Interviewer: A lone tyrosine is the only aromatic residue in this site on an archaeal CBS domain-containing protein, and a 90-residue minibinder is modelled against it.

The target sequence is: MVKPASLAEELRVKDIMSSPVIDADVEESAEDVANKMVRYNVGSIVVTEKGFPVGMITKRDLVYKVVAKNLKPSEVKAKDIMSTPIHVANPDDLIDNALRSMNKLKIDHLAVVHRDKLVGIISTTDILQVTPEILEIVREKMKMGNVKASGEGYTEGFCDACGEWSDMLLRVDDQYLCEDCRMELEGRGGEESGS

The starting binder is: SSAEYERAKRIFIKLSKVFGIKPEITQQDANQIPNASPELLAALDQINKDYKEIMAMDDSSSENKIIKERKLRELKRSHIAFALALEELQ

Here is the predicted structure of the unmutated complex.
Amino acid sequence: MVKPASLAEELRVKDIMSSPVIDADVEESAEDVANKMVRYNVGSIVVTEKGFPVGMITKRDLVYKVVAKNLKPSEVKAKDIMSTPIHVANPDDLIDNALRSMNKLKIDHLAVVHRDKLVGIISTTDILQVTPEILEIVREKMKMGNVKASGEGYTEGFCDACGEWSDMLLRVDDQYLCEDCRMELEGRGGEESGS
Amino acid sequence: SSAEYERAKRIFIKLSKVFGIKPEITQQDANQIPNASPELLAALDQINKDYKEIMAMDDSSSENKIIKERKLRELKRSHIAFALALEELQ
Repeated sequence: MVKPASLAEELRVKDIMSSPVIDADVEESAEDVANKMVRYNVGSIVVTEKGFPVGMITKRDLVYKVVAKNLKPSEVKAKDIMSTPIHVANPDDLIDNALRSMNKLKIDHLAVVHRDKLVGIISTTDILQVTPEILEIVREKMKMGNVKASGEGYTEGFCDACGEWSDMLLRVDDQYLCEDCRMELEGRGGEESGS
Repeated sequence: SSAEYERAKRIFIKLSKVFGIKPEITQQDANQIPNASPELLAALDQINKDYKEIMAMDDSSSENKIIKERKLRELKRSHIAFALALEELQ
């Protein structure tokens, strides 16, 4: 007998993502990018080169890299201010996985790519529109990851402390640490300083 | 019953995943949802009003067609939010 699953646990990136994608070529100006943001009421633009997604520009990028530097937007190219590498999600990914990726990378948007084609963009704002409760559930799971709650709470990647690849990363004090580095940190927890 | 609720929930999940294309959710569709609160029924009414407003938007240029299609996609998220709220009724 199949166990019932909550609707929220079955949502995938393709269910929530924004489409069509608003993009800009690498040679377009920051002015063109800003005008697209205004025209389409979007907070991020995917940058493409020969049709392939290569970077992303957000409202924050325009403020920090153009406006705050007193640069003329018509004279700045998208390729010069875009964030790289581009971070992507698969349309069939679970929303929980997309949220985890955005949190780990400290970004609010992922480009959605299927078979090397840009098919959408997903943001934390898009997910919040559906339900704030989903975000709270994921946030609670991430807090429990600092206290080892289950084997399913791990993340894969490179340890922020030692640089070694691990499939048992947990978030500790804004870092993703492997088991060995977590054990070393726990041994130092008796100092009570800085923690 | 619990089984009828799970069936209704699965039907709404499927409808929510394609709602960006469906022209309207009717009151008759909503009446097949047990225990829908007045707040949920008002949310459905707002979704239907938003759909009518979007369909009335100018789409004579390629830019306006993109804007209209993106708004329909945004409305699909509202249908999904509605389906999630129904799940909480159980």

How do the two meet?

Designer: Mostly through the binder's fourth helix. One end rests on that tyrosine, the target's Y40, the middle crosses the target's D126 and V130, and the other end reaches its L7. All structures here are models, so every effect on binding is a prediction and not a measurement. Each trial changes the binder and is compared with the parent sequence, the best design up to that point.

Interviewer: Take R77K. What does the arginine do?

Designer: It lies against the target's I16, D126 and V130, forms a salt bridge with D126, and hydrogen-bonds to S18, Q129 and the I16 backbone. With lysine, predicted affinity is about the same. The pose shifts and the bonds to S18 and I16 go, but the salt bridge, packing and Q129 bond survive. A long, positive side chain may be the main requirement. The parent sequence keeps arginine.

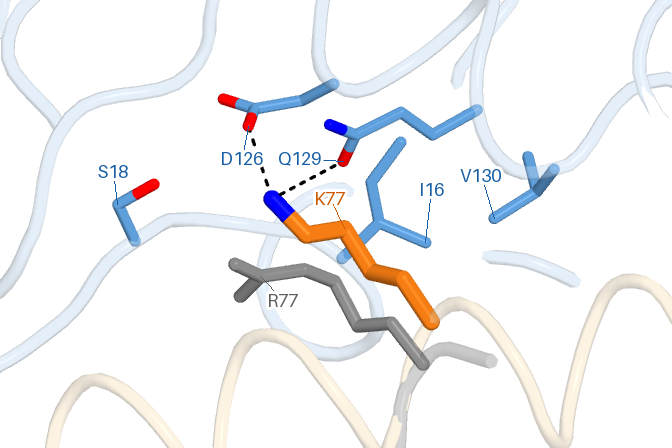
R77K near target I16, S18, D126, Q129 and V130, with the old side chain gray, the new one orange and target residues blue. Each close-up shows one of several predicted models, with close polar atoms joined by dashes; some don't hold up in repeat predictions, and the text doesn't count them.

Interviewer: E87D shortens a glutamate that sits against the target's S6 and L7 and hydrogen-bonds to the L7 backbone. What follows?

Designer: It is computed to be roughly neutral, and E87 stays. Aspartate only grazes those residues, and in the shifted pose the binder's L84 leaves target T131. The backbone bond appears dispensable.

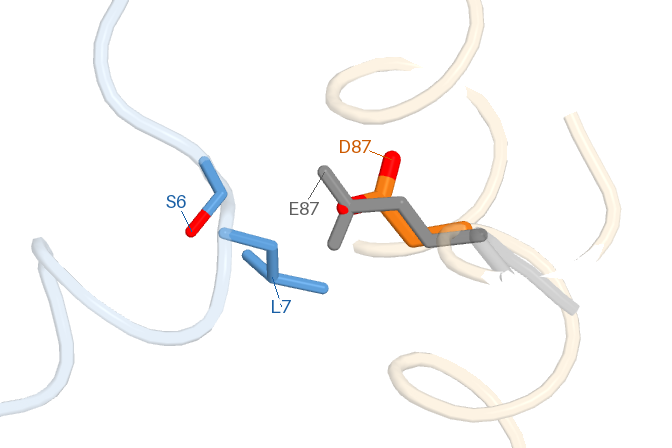
E87D beside target S6 and L7, with the old binder overlaid on the new pose.

Interviewer: What about K71M, also on the fourth helix?

Designer: K71 has no lasting contact with the target. The variant is level by the score and is not kept. Methionine makes no steady contact either, which probably explains the indifference.

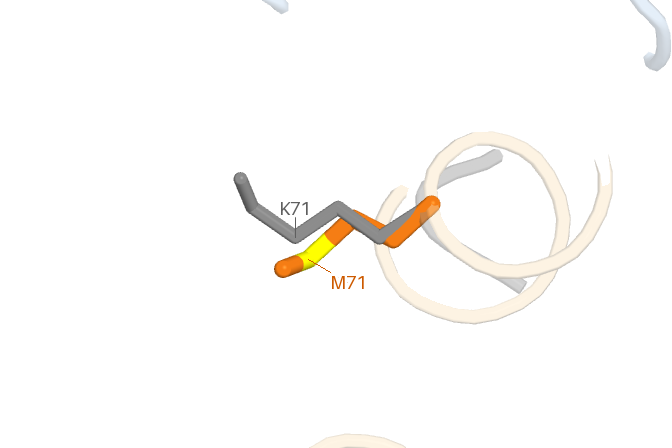
K71M, with no target residue near enough to draw.

Interviewer: K76Y replaces a lysine that just brushes the target's K14 and D15. How does it fare?

Designer: Predicted affinity falls sharply, and no reliable bound arrangement emerges. A rigid aromatic ring may fit poorly where a flexible, positive chain can sit near the acidic D15. Even a light contact can leave little freedom.

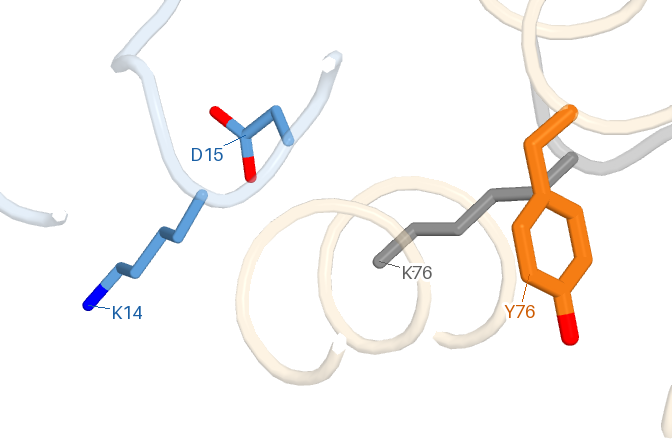
K76Y near target K14 and D15, with the variant overlaid on the earlier pose.

Interviewer: And K17R, on the first helix?

Designer: The binder's K17 leans on the target's D15 and forms a salt bridge with it. Arginine is predicted to bind about as tightly, so lysine stays. The pose moves and the new side chain has no steady partner, suggesting that this salt bridge contributes little.

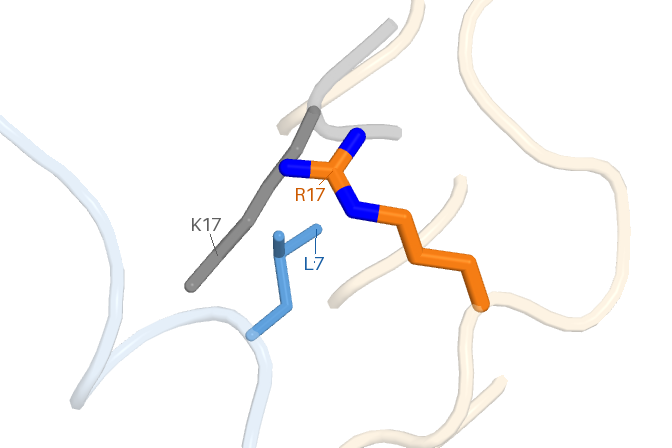
K17R with target L7, the old binder overlaid on the new pose.

Interviewer: One trial combines R73K, S78P and E88K. Where do those residues start?

Designer: R73 hydrogen-bonds to the backbone of target K14 and M17, S78 has no regular partner, and E88 sits near the target's E133, negative against negative. The combination is predicted to bind more tightly and becomes the parent sequence. K73 now bonds to target S19, P78 stays clear of the target, and K88 lightly touches E133. Relief of charge repulsion is a plausible reason, but this trial cannot separate the three changes.

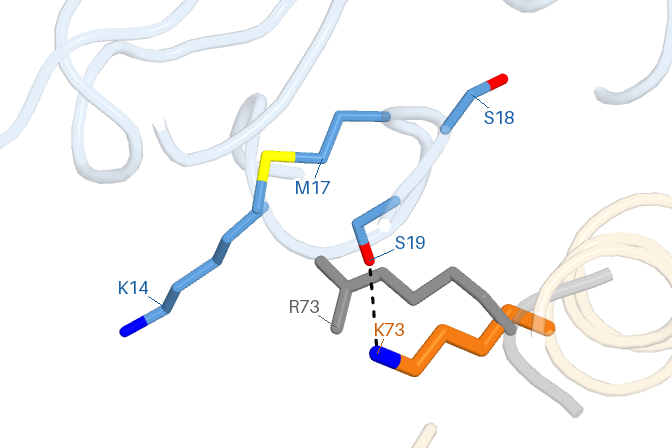
R73K among target K14, M17, S18 and S19.

Interviewer: Y5N removes a ring near the start of the binder. Does that tyrosine touch the target?

Designer: Not consistently. Predicted affinity rises, and the change is carried forward. The pose shifts, but asparagine has no steady contact either, so the contacts don't explain the gain.

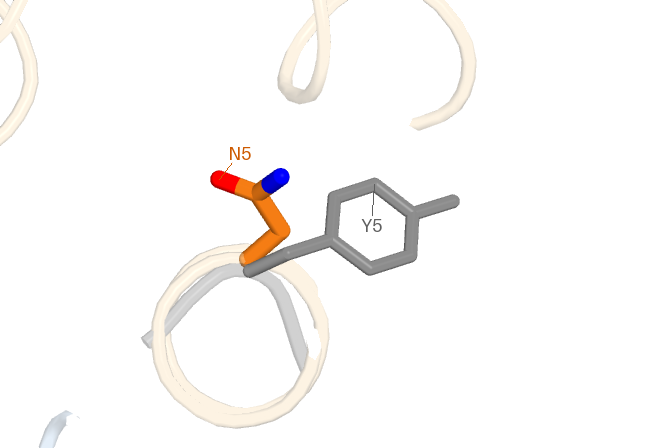
Y5N, with the old binder overlaid on the new pose and no target residue close enough to draw.

Interviewer: What happens with R70E?

Designer: R70 hydrogen-bonds to the backbone of the target's P20 and rests against I22. The change is computed to be strongly unfavorable, leaving no dependable pose. Arginine can donate a hydrogen bond to a backbone carbonyl, whereas a charged glutamate cannot, and that mismatch is a likely cause.

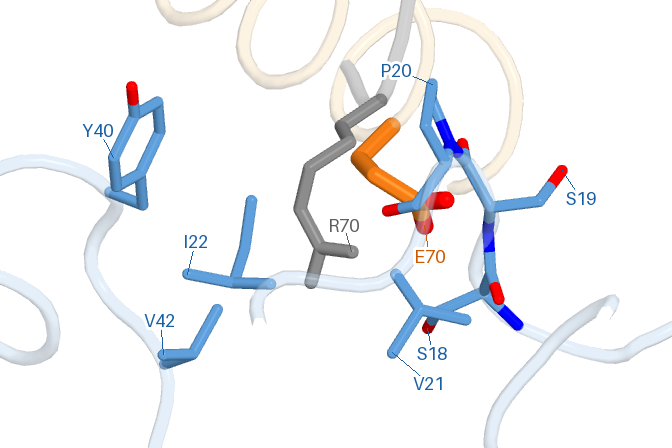
R70E near target P20, V21, I22 and Y40, with the variant overlaid on the earlier pose.

Interviewer: A81I enlarges an alanine that sits against the target's V130. What is the result?

Designer: It is far inferior by the score, and the binder finds no convincing placement. Isoleucine matches valine in chemistry, but the helix probably lies too close to the target to fit the extra bulk.

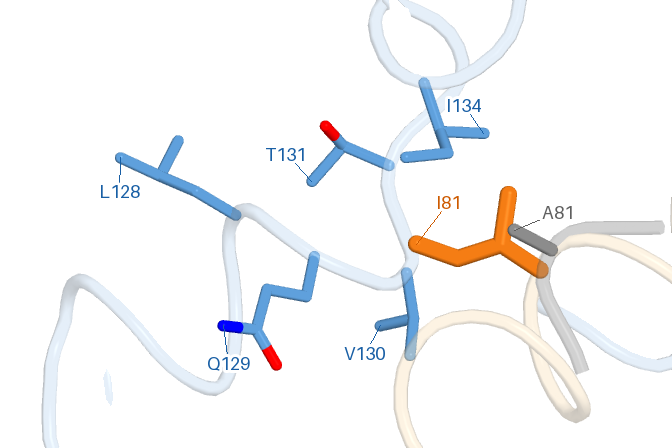
A81I near target Q129, V130, T131 and I134, with the variant overlaid on the earlier pose.

Interviewer: And A81W, at that same contact with V130?

Designer: It is predicted to bind much more weakly. Tryptophan reaches the target's I127, V130 and V138, but the binder shifts. Its R77 and I80 lose their packing against V130, and R77 also loses that against Q129. The ring seems to gain its contacts by displacing its neighbors, so alanine stays.

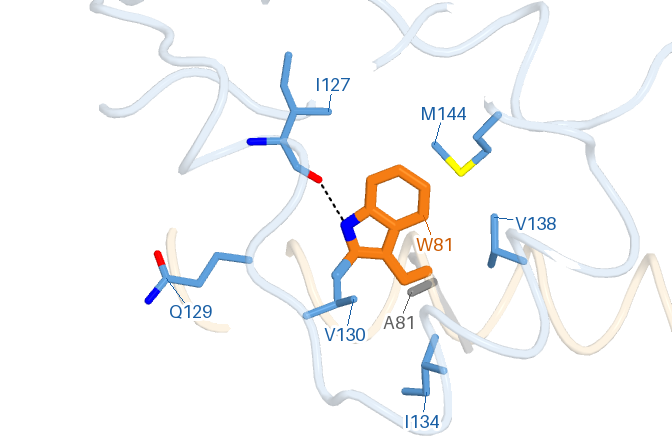
A81W among target I127, V130, I134 and V138.

Interviewer: E39D is on the third helix. What does that glutamate meet?

Designer: It lies against the target's R139. The change is computed to be favorable and enters the parent sequence. Aspartate forms a salt bridge with R139, and the binder's I25 gains contact with target A5. The shorter chain presumably places its negative charge better.

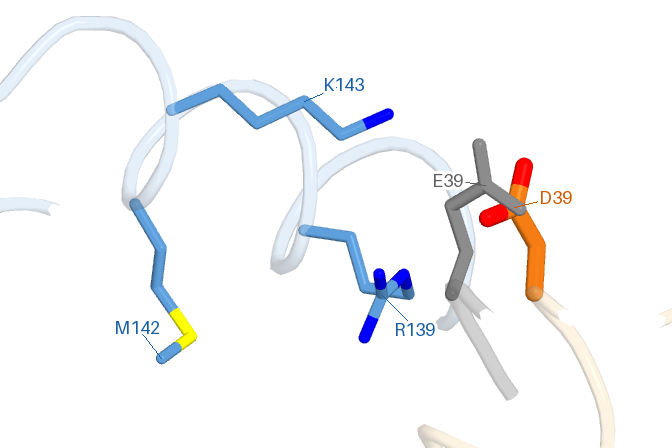
E39D beside target R139, M142 and K143.

Interviewer: How do D39M, A83V and L84K behave together?

Designer: D39 holds that salt bridge, A83 skims the target's L7, and L84 nestles against its L7, A8 and P132. Predicted affinity falls steeply, with no trustworthy pose. Losing the salt bridge, crowding L7 and putting a charge into a hydrophobic patch could each hurt, and the blame cannot be assigned to one.

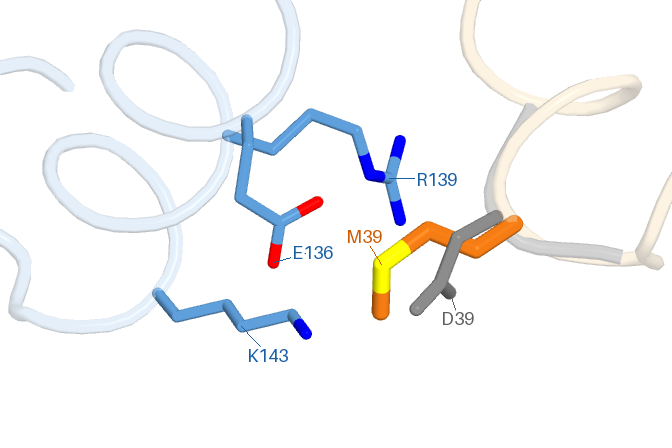
D39M near target E136, R139 and K143, with the variant overlaid on the earlier pose.

Interviewer: Q28D alters a second-helix residue that only grazes the target's P4. Does it matter?

Designer: The variant is predicted to bind far more weakly. Aspartate has no steady contact and the pose shifts, separating the binder's I25 from target A5 and its A81 from target L135. The effect looks indirect, since so faint an original contact hardly accounts for it.

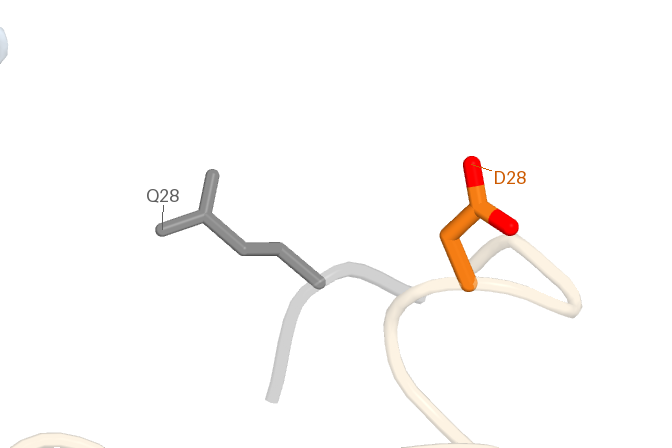
Q28D, with the old binder overlaid on the new pose and no target residue within drawing range.

Interviewer: And its neighbor, with D29L?

Designer: D29 has no stable contact with the target. Predicted affinity holds roughly steady, and the change is not adopted. Leucine brushes target L7, and in the shifted pose the binder's first helix meets the target's F158 and W165. Those added contacts bring no evident benefit.

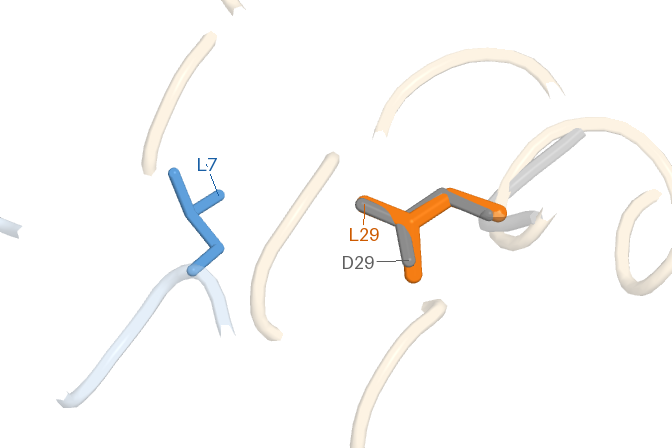
D29L beside target L7, with the old binder overlaid on the new pose.

Interviewer: K73R restores the starting residue. What is the lysine doing by now?

Designer: It hydrogen-bonds to the backbone of target K14 and lies against M17. The reversal is computed to be about neutral, so lysine remains. Arginine keeps both contacts and adds a bond to the M17 backbone. Either seems to serve, which suggests that R73K did not drive the earlier combined gain.

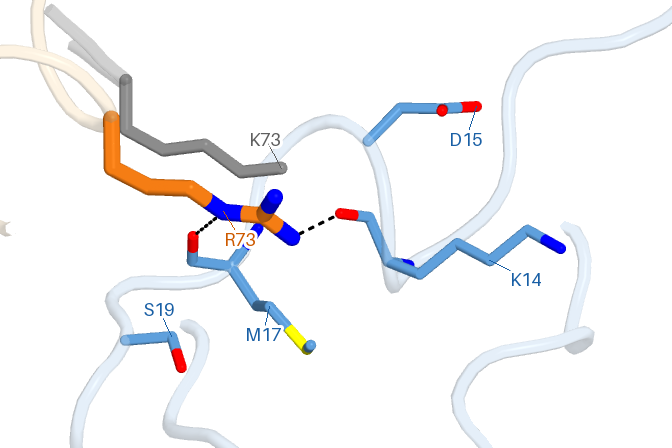
K73R near target K14, D15, M17 and S19.

Interviewer: What does Q46P do to the third helix, where glutamine lightly touches the target's M142?

Designer: It is markedly inferior by the score. Proline does settle against M142, but the pose shifts. The binder's K22 loses a salt bridge with target E10, and its I25 leaves target A5 and L7. Proline lacks the backbone hydrogen a helix uses, so distortion here may spread across the interface.

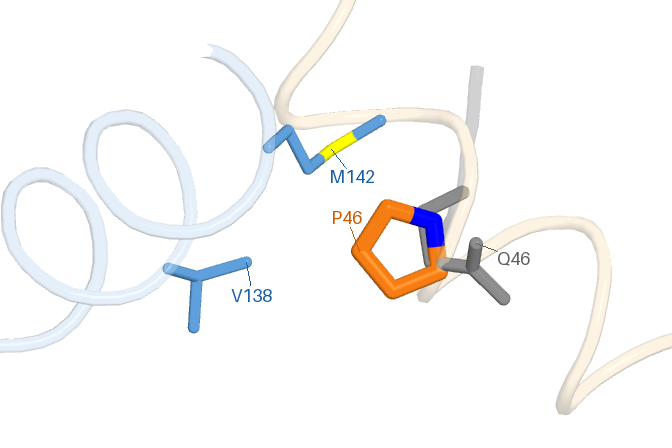
Q46P beside target V138 and M142, with the old binder overlaid on the new pose.

Interviewer: A81V is a smaller step up from alanine, which now touches the target's V130 and L135. How does that go?

Designer: Predicted affinity falls a long way. Valine keeps V130 but loses L135, and as the pose shifts, the binder's R77 no longer nestles against target I16 and Q129. With isoleucine and tryptophan faring similarly, limited room is the simplest reading.

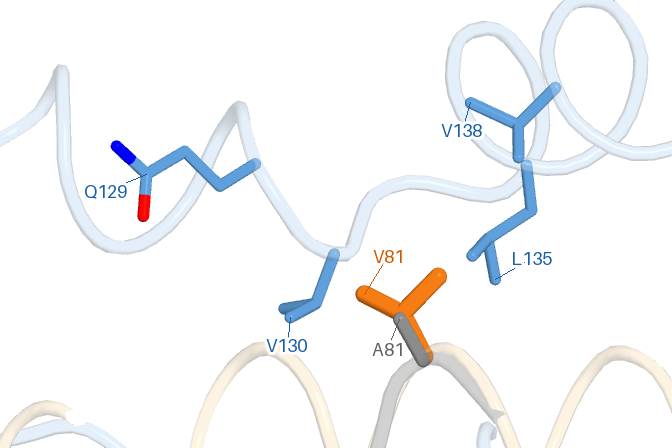
A81V near target Q129, V130, L135 and V138, with the old binder overlaid on the new pose.

Interviewer: What about I66Y, K76R and R77W in one trial?

Designer: I66 rests on the target's Y40, K76 now forms a salt bridge with D15, and R77 has its salt bridge to D126 and the surrounding hydrogen bonds. The set is computed to be highly unfavorable, and no credible pose results. R77W is a natural suspect because it removes the charge that lysine preserved, but none of these changes is tested alone.

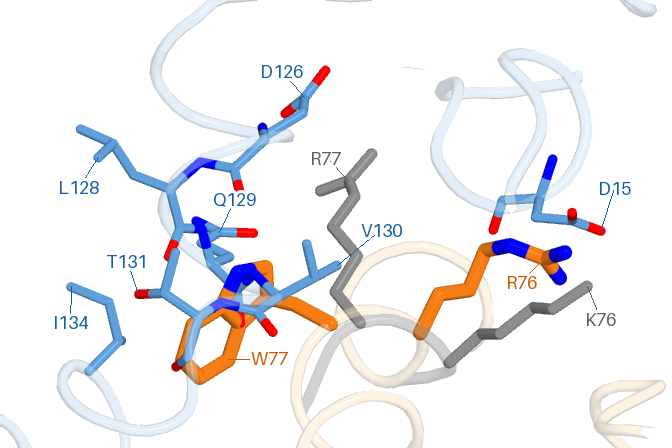
R77W and K76R near target D15, D126, Q129 and V130, with the variant overlaid on the earlier pose.

Interviewer: Which design comes out best overall?

Designer: The one carrying Y5N, E39D, R73K, S78P and E88K. It is far superior to the start by the score, and its interface is predicted with confidence.

Its sequence is: SSAENERAKRIFIKLSKVFGIKPEITQQDANQIPNASPDLLAALDQINKDYKEIMAMDDSSSENKIIKERKLKELKRPHIAFALALEKLQ

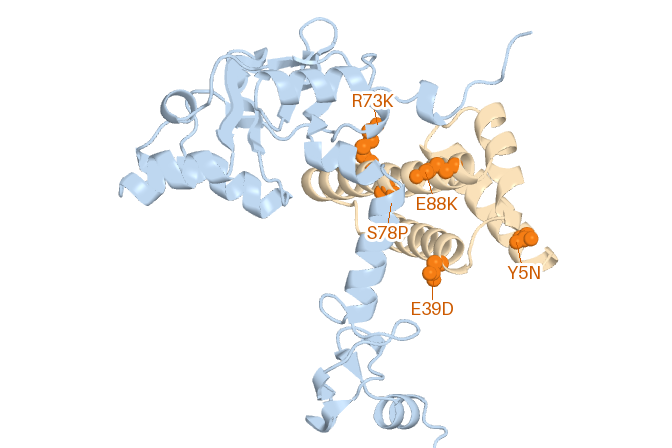
The whole final complex, with the target pale blue, the binder pale orange and side chains that differ from the start as orange spheres.

Interviewer: So what does this target want from a binder?

Designer: The predictions favor a closely seated helix with positive side chains along its middle. Arginine or lysine serves at binder position 77, facing target D126, and at 73, facing the target backbone. R70 bonds to the backbone of target P20, and K76 pairs with target D15.

Hydrophobic contacts flank these. The binder's I66 and I67 cover target Y40, its I80 meets L11 and V130, and its L84 meets L7, A8 and P132, although none is varied alone. Position 81 favors alanine over every larger residue tried. At the edges, the best model matches charges, pairing binder D39 with target R139, binder K88 with target E133 and binder K22 with target E10.

The predictions argue against bulk at 81, tyrosine at 76, glutamate at 70, proline at 46 and aspartate at 28. Above all, they favor side chains that suit their target neighbors while leaving the fourth helix's contacts intact.